Editing a nanobody against polyhydroxyalkanoic acid synthase

A glutamate, negatively charged and able to accept hydrogen bonds, sits on a loop just beyond a strand near the start of the target chain. That target is polyhydroxyalkanoic acid synthase from Pseudomonadota, or possibly one domain of it.

Target sequence: MAKPMVVEIPHELGRDEARRRIDEGTVRVREALGKSGIAINTLAWTGDRLDYSVTAMTQTVDGQIDVGQDVVRVEVRMPLLLSMFAQKIQKIVGKEGNKLLLTKK

Starting nanobody: QVQLVESGGGMVQPGGSLRLSCAASGFTFRNARMSWVRRAPGKGPEWVSTIGRSGRNTSYADSVKGRFTISRDNAKNTLYLQMNSLKPEDTALYYCTARDFPLGYTLGPSPEYWGQGTQVTVSS

The predicted pose of the binder on its target:
Amino acid sequence: MAKPMVVEIPHELGRDEARRRIDEGTVRVREALGKSGIAINTLAWTGDRLDYSVTAMTQTVDGQIDVGQDVVRVEVRMPLLLSMFAQKIQKIVGKEGNKLLLTKK
Amino acid sequence: QVQLVESGGGMVQPGGSLRLSCAASGFTFRNARMSWVRRAPGKGPEWVSTIGRSGRNTSYADSVKGRFTISRDNAKNTLYLQMNSLKPEDTALYYCTARDFPLGYTLGPSPEYWGQGTQVTVSS
């Protein structure tokens, strides 16, 4: 199994609002992936943890998003073939996550 | 090189007040989540208070709520703890800690920095 990548994103929203914003984002992601033919294996909350798994062309990416009171931790597990893009993906997740979790837009 | 240097500790009588300071250098202070942690004699570390990057999001342990106030001055790279109505059980070595988010987020686990601590002794 490929080594997980971690991104931690601080926020000042409180757990409930951060969770709500992330959940709203999943609706848009689910719709976009459906139109692209990408299979969603899992996209489910257990408490404040969102577990996700998607498969495209036999490659599976999975992980979890843990929503804390003042930080969100994103863990991404990528197949070895895609691991060469890990740093780019980590930066995208961090930058877009930071934008999503800003108090004002 | 990262440094967190606490000051303002000392001896006070019960009911007294002290203000602790923590001077920070070697990282972007305004991006860090800051906390105070204390260690009483013969005990493990006890979280006291945390303040978010903006200074607006604060939290406190139940044992100090209403008596202690955490604050920060991002222009001076300094964290503060105002301690009022001090009790003998507040006697401890008080540490300044930081969770660093250099980009506003971290790739990998956020680094955690600790100061050497400043002693607070409350006795009659």

Every structure and every effect on binding described here is computed, not measured. Residues are numbered sequentially along each chain, without an antibody scheme. Each candidate carries edits to the binding loops (CDRs) of the parent, the best nanobody so far. The first parent has no reliable placement on the target.

Problem. How does S54G/L107V, in CDR2 and CDR3, compare with the parent?

Solution. It is about as likely to bind, by the model, and the parent stays. Both side chains shrink, but neither design has a settled pose to interpret.

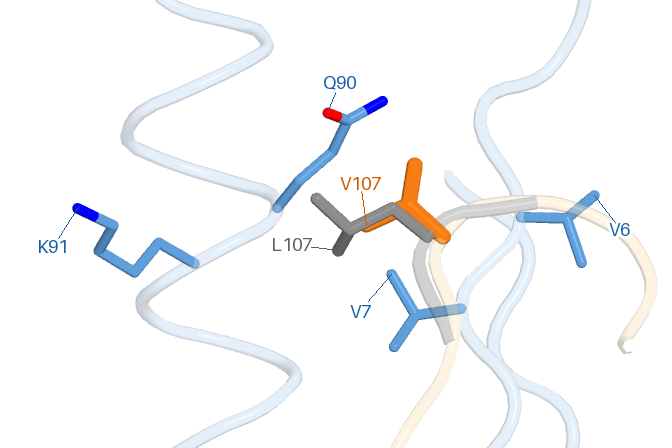
L107V near target Val6, Val7, Gln90 and Lys91, with the old side chain gray, the new one orange and target residues blue. Each close-up shows one of several predicted models, with close polar atoms joined by dashes; the description keeps to bonds found in a majority of the models.

Problem. What follows from R53E/Y105N/S110K, in the same loops?

Solution. Binding becomes less likely in the model, so the edits are dropped. They reverse a charge, remove a ring and add a lysine, but there are no dependable contacts to explain the decline.

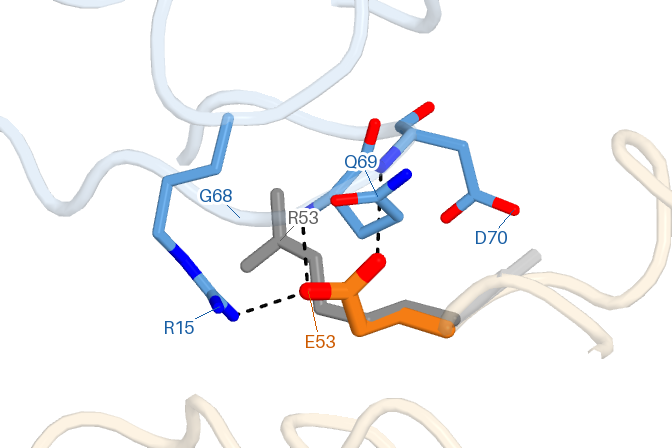
R53E, with the old binder laid onto the new pose, near target Arg15, Gln69 and Asp70.

Problem. How does F101Y/L107I, within CDR3, fare?

Solution. It is far more likely to bind, by the model, and becomes the parent. A defined pose appears: binder Tyr101 hydrogen-bonds to target Glu8 and rests against it and Pro10, while binder Ile107 meets target Gln90. Tyrosine adds a hydroxyl suited to a carboxylate, though either edit could contribute.

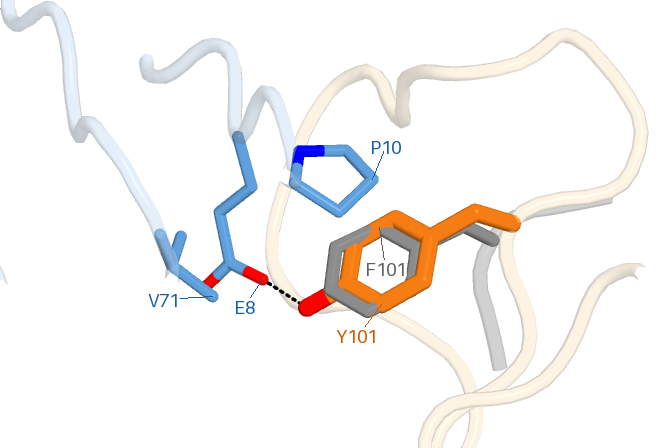
F101Y with target Glu8, Pro10 and Val71.

Problem. What does R33Y/Y105N/T106N, spanning CDR1 and CDR3, do?

Solution. The model finds binding far less likely, and the parent stays. In the parent, Arg33 forms a salt bridge with target Asp70, Tyr105 lies against target Val7, Ile9, Gly94 and Lys95, and Thr106 pairs its backbone with that of target Glu8. The candidate has no clear pose, plausibly from losing the charge pair or the ring.

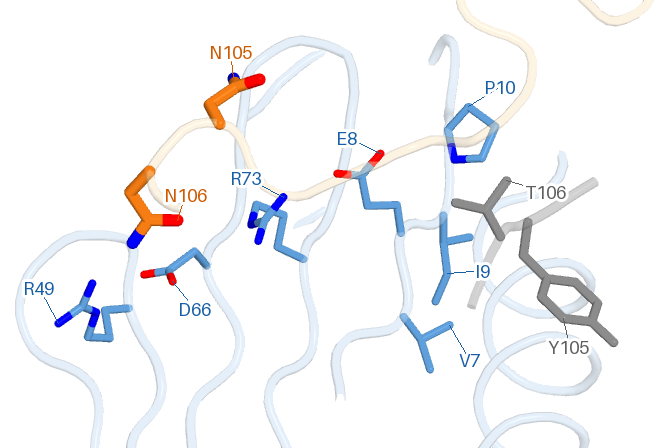
Y105N/T106N, laid onto the parent's pose, with target Val7, Glu8, Ile9 and Pro10.

Problem. What happens with G52H/R53V/N57H, all in CDR2?

Solution. This candidate is far less likely to bind, by the model, and is discarded. Parent residues Gly52, Arg53 and Asn57 gather around the loop glutamate, target Glu12, with Arg53 also touching target Pro10. Histidines may crowd this space, but no trustworthy pose remains to check.

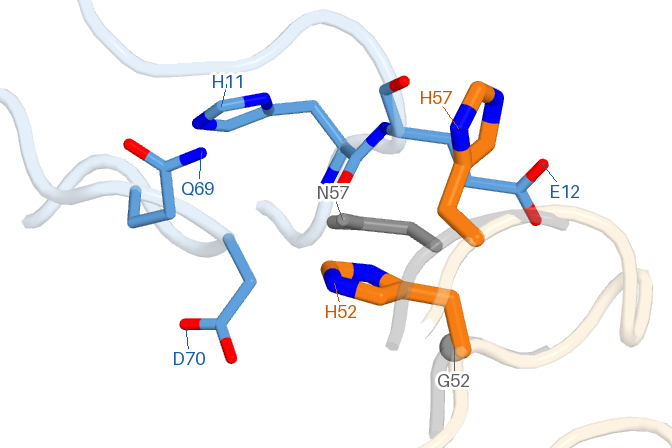
G52H/N57H with target His11, Glu12, Gln69 and Asp70.

Problem. How does Y105R/S110A, in CDR3, compare?

Solution. Its predicted chance of binding falls steeply, and the parent stands. Arginine puts a charge where binder Tyr105 covered nonpolar target side chains, and alanine lacks the hydroxyl that binder Ser110 offered target Glu8. Either could explain why the placement becomes uncertain.

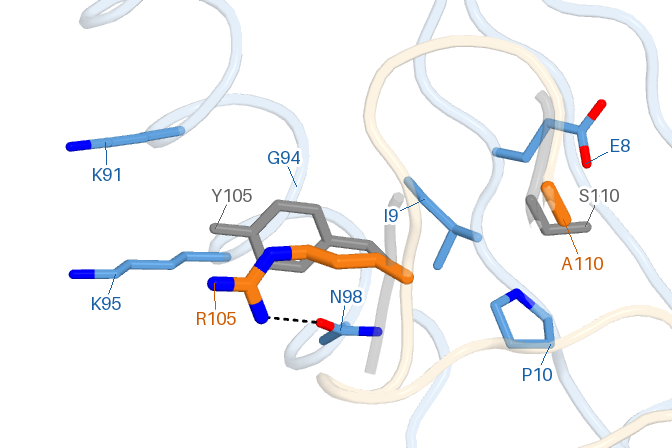
Y105R/S110A with target Glu8, Ile9, Gly94 and Lys95.

Problem. What comes of R56G/G104V/G108S, across CDR2 and CDR3?

Solution. By the model it is much less likely to bind, and nothing is kept. In the parent, Arg56 only grazes the target, Gly104 lies near target Ile9, Pro10 and Asn98, and Gly108 makes a backbone hydrogen bond with target Val6. The pose is lost, perhaps because CDR3 needs a glycine's small size or flexibility at position 104.

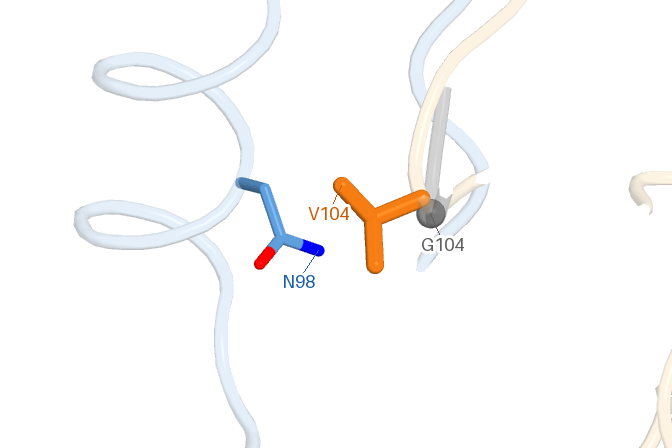
G104V with target Asn98.

Problem. How does G52S/R56K/I107L fare?

Solution. The model rates it less likely to bind, so the parent remains. Binder Ser52 gains a hydrogen bond to target Glu12, Lys56 stays marginal, and Leu107 still meets target Gln90. These contacts do not explain the decline. The pose survives with leucine restored, suggesting that binder Tyr101 helps establish it.

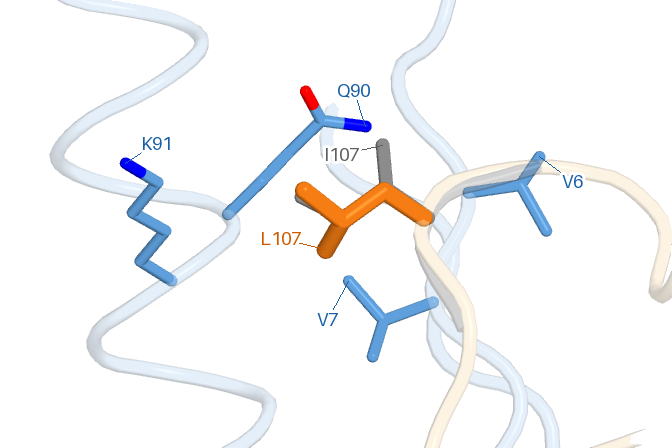
I107L with target Val6, Val7, Gln90 and Lys91.

Problem. What is the effect of G55A/Y105Q?

Solution. Binding is far less likely in the model, and both edits are dropped. Binder Gly55 only brushes target Glu12 but may let CDR2 turn, while glutamine cannot reproduce the broad aromatic face of binder Tyr105. No firm pose emerges.

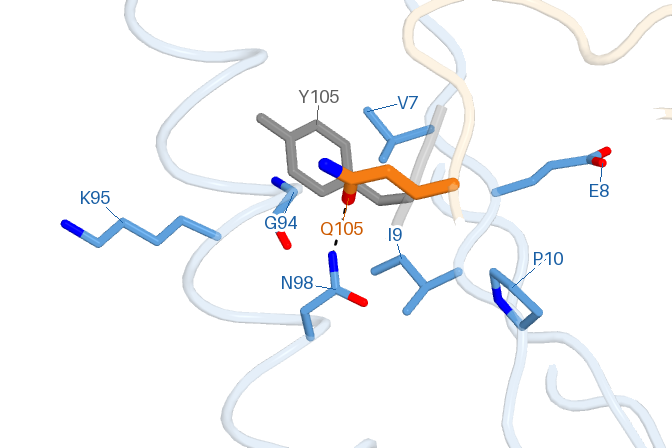
Y105Q with target Val7, Ile9, Gly94 and Lys95.

Problem. What happens with G52S/R53F/G108Y?

Solution. It is more likely to bind, by the model, and becomes the parent. Binder Ser52 hydrogen-bonds to target Glu12. Binder Phe53 lies against target Pro10 and Glu12, though without arginine's backbone bond to the latter. Binder Tyr108 keeps the backbone pairing with target Val6 and adds packing there. Elsewhere, the binder gains hydrogen bonds to target Asn98 and the Glu12 backbone, and its Ser110 releases target Glu8. Rings covering nonpolar surface may help, but no edit is isolated.

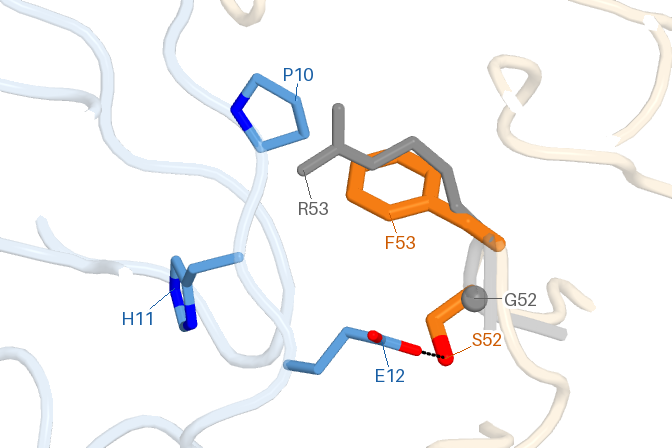
G52S/R53F with target Pro10, His11 and Glu12.

Problem. How does G55D/R99Y, in CDR2 and CDR3, compare?

Solution. The modelled likelihood of binding drops sharply, and the parent stays. Binder Gly55 and Arg99 only skim target Glu12 and Glu8, respectively, so lost contacts hardly explain the vanished pose. Aspartate may repel the nearby glutamate, or either edit may distort its loop.

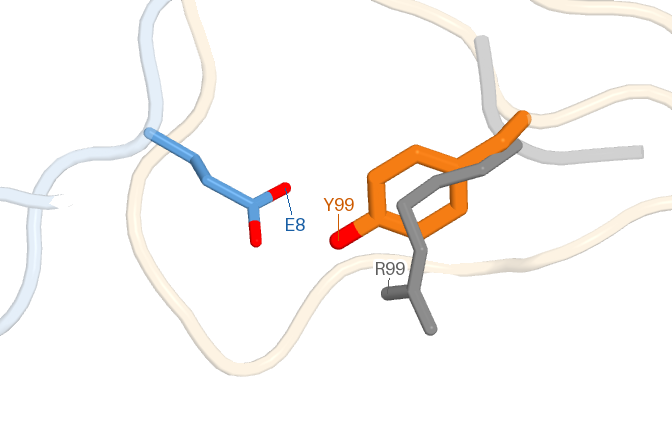
R99Y with target Glu8.

Problem. What does S54L/L103K do?

Solution. The model finds it more likely to bind, and both edits carry forward. Binder Leu54 keeps its backbone hydrogen bond to target Glu12 and trades serine's side-chain bond for packing. Binder Phe53 now reaches target His11, and binder Arg33 reaches target Pro10, suggesting a snugger fit. Binder position 103 has no lasting contact before or after, though an indirect effect is possible.

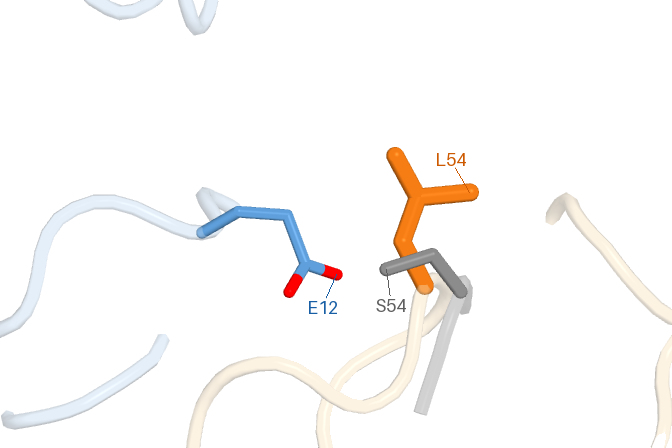
S54L with target Glu12.

Problem. What follows from R56K/T106S/Y108R?

Solution. The predicted chance of binding is essentially unchanged, so the parent stays. Each edited position keeps its backbone hydrogen bond, which may explain the tolerance. Binder Arg108 gains a salt bridge with target Glu8, perhaps offset by its closeness to the positive target Arg73.

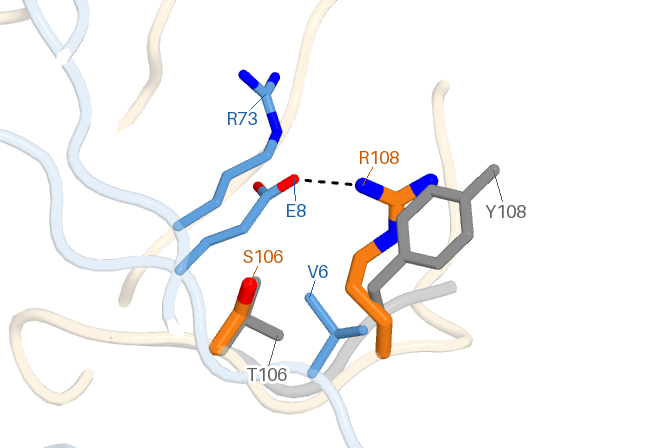
T106S/Y108R with target Val6, Glu8 and Arg73.

Problem. What is the effect of S52I/Y105V/I107A?

Solution. By the model it is far less likely to bind, and the parent remains. Isoleucine cannot make binder Ser52's hydrogen bond to target Glu12. Valine and alanine offer less surface than binder Tyr105 and Ile107, which together cover target Val7, Ile9, Gln90 and Gly94. Any of these losses could account for the unsettled pose.

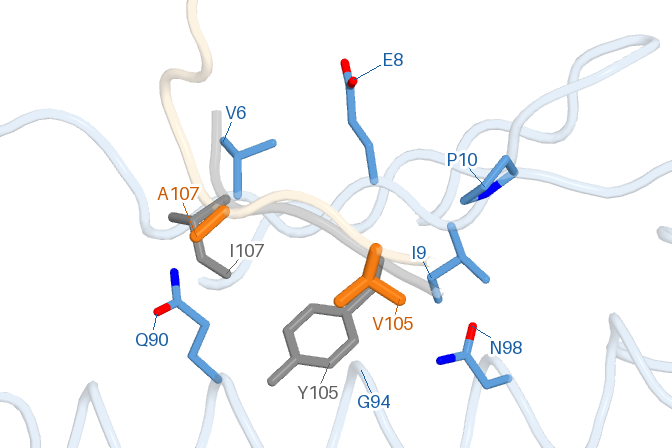
Y105V/I107A with target Val6, Ile9, Gln90 and Gly94.

Problem. How does L54R/N57Y, within CDR2, fare?

Solution. It is about as likely to bind as the parent, by the model, and is not adopted. Binder Arg54 adds a hydrogen bond to target Thr103. Binder Tyr57 bonds to the backbone of target Leu13 and Gly14, replacing asparagine's bonds to target Glu12 and Gln69. Some packing is lost elsewhere, so the changes may cancel.

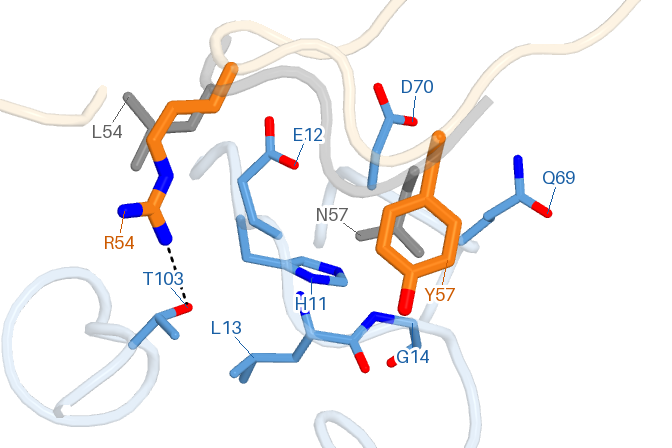
L54R/N57Y with target Glu12, Leu13, Gly14, Gln69 and Thr103.

Problem. What comes of F53R/R56S, also in CDR2?

Solution. The model sees little difference in the chance of binding, so the parent stands. Binder Arg53 still rests on target Pro10 but gives up packing on His11 and Glu12, while binder Ser56 adds a side-chain hydrogen bond to that glutamate. Both positions keep their backbone bonds to it, which may matter more than their side chains.

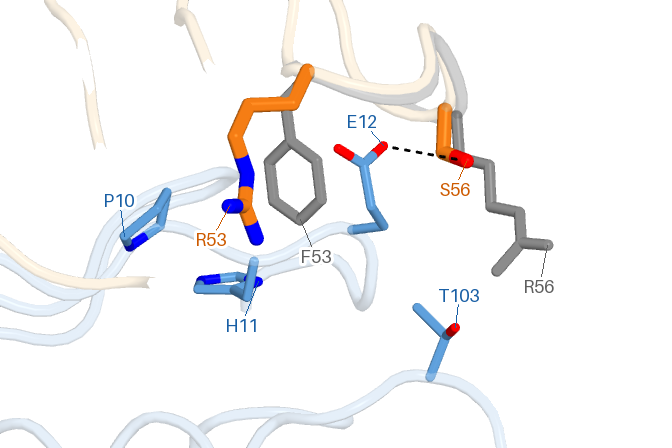
F53R/R56S with target Pro10, His11, Glu12 and Thr103.

Problem. What does R56F/Y105D do?

Solution. Binding becomes much less likely in the model, and the edits are dropped. No reliable pose remains. Aspartate replaces binder Tyr105's ring with a charge beside nonpolar target Val7 and Ile9, a probable cause, though binder Phe56 might also disturb the loop around target Glu12.

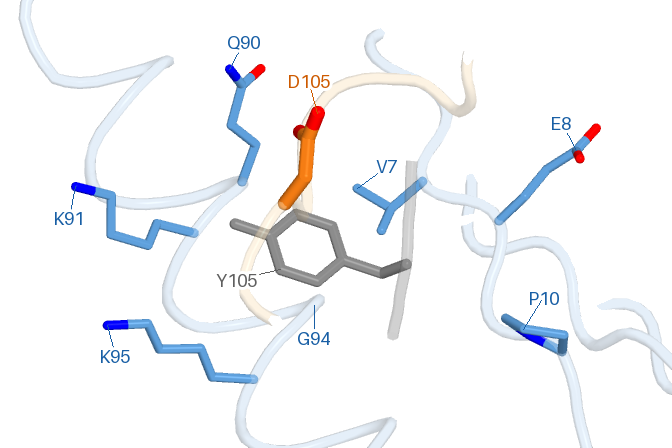
Y105D, laid onto the parent's pose, with target Val7, Glu8, Gly94 and Lys95.

The best design overall carries G52S/R53F/S54L/F101Y/L103K/L107I/G108Y. It is far more likely to bind than the starting nanobody, by the model, and its interface is predicted with moderate confidence.

Final nanobody: QVQLVESGGGMVQPGGSLRLSCAASGFTFRNARMSWVRRAPGKGPEWVSTISFLGRNTSYADSVKGRFTISRDNAKNTLYLQMNSLKPEDTALYYCTARDYPKGYTIYPSPEYWGQGTQVTVSS

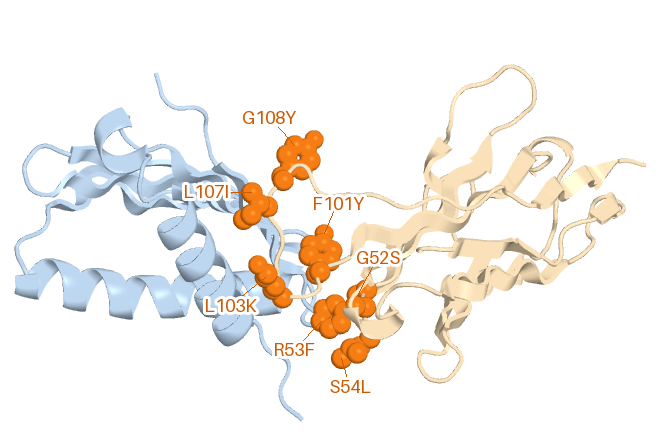
The final complex, with the target pale blue, the binder pale orange and side chains that differ from the start as orange spheres.

The predictions favor a binder that lays CDR3 along the target's first strand and wraps CDR2 around target Glu12. In CDR3, they favor Tyr101, with its hydroxyl on target Glu8, the Tyr105 ring over target Val7 and Ile9, and nonpolar Ile107 against target Val7 and Gln90. Binder positions 106 and 108 pair with the strand through their backbones and accept some variety. In CDR2, a small hydrogen-bonding residue at 52 accompanies backbone bonds from 53, 54 and 56. Phenylalanine and leucine suit 53 and 54, though arginine appears tolerable at either. In CDR1, Arg33 supplies a positive partner for target Asp70.

The predictions most consistently disfavor replacing binder Tyr105 with a smaller or charged residue. They also argue against bulk at binder position 52 and against giving up Gly55 or Gly104. Those edits always come with others, so each warning remains an inference.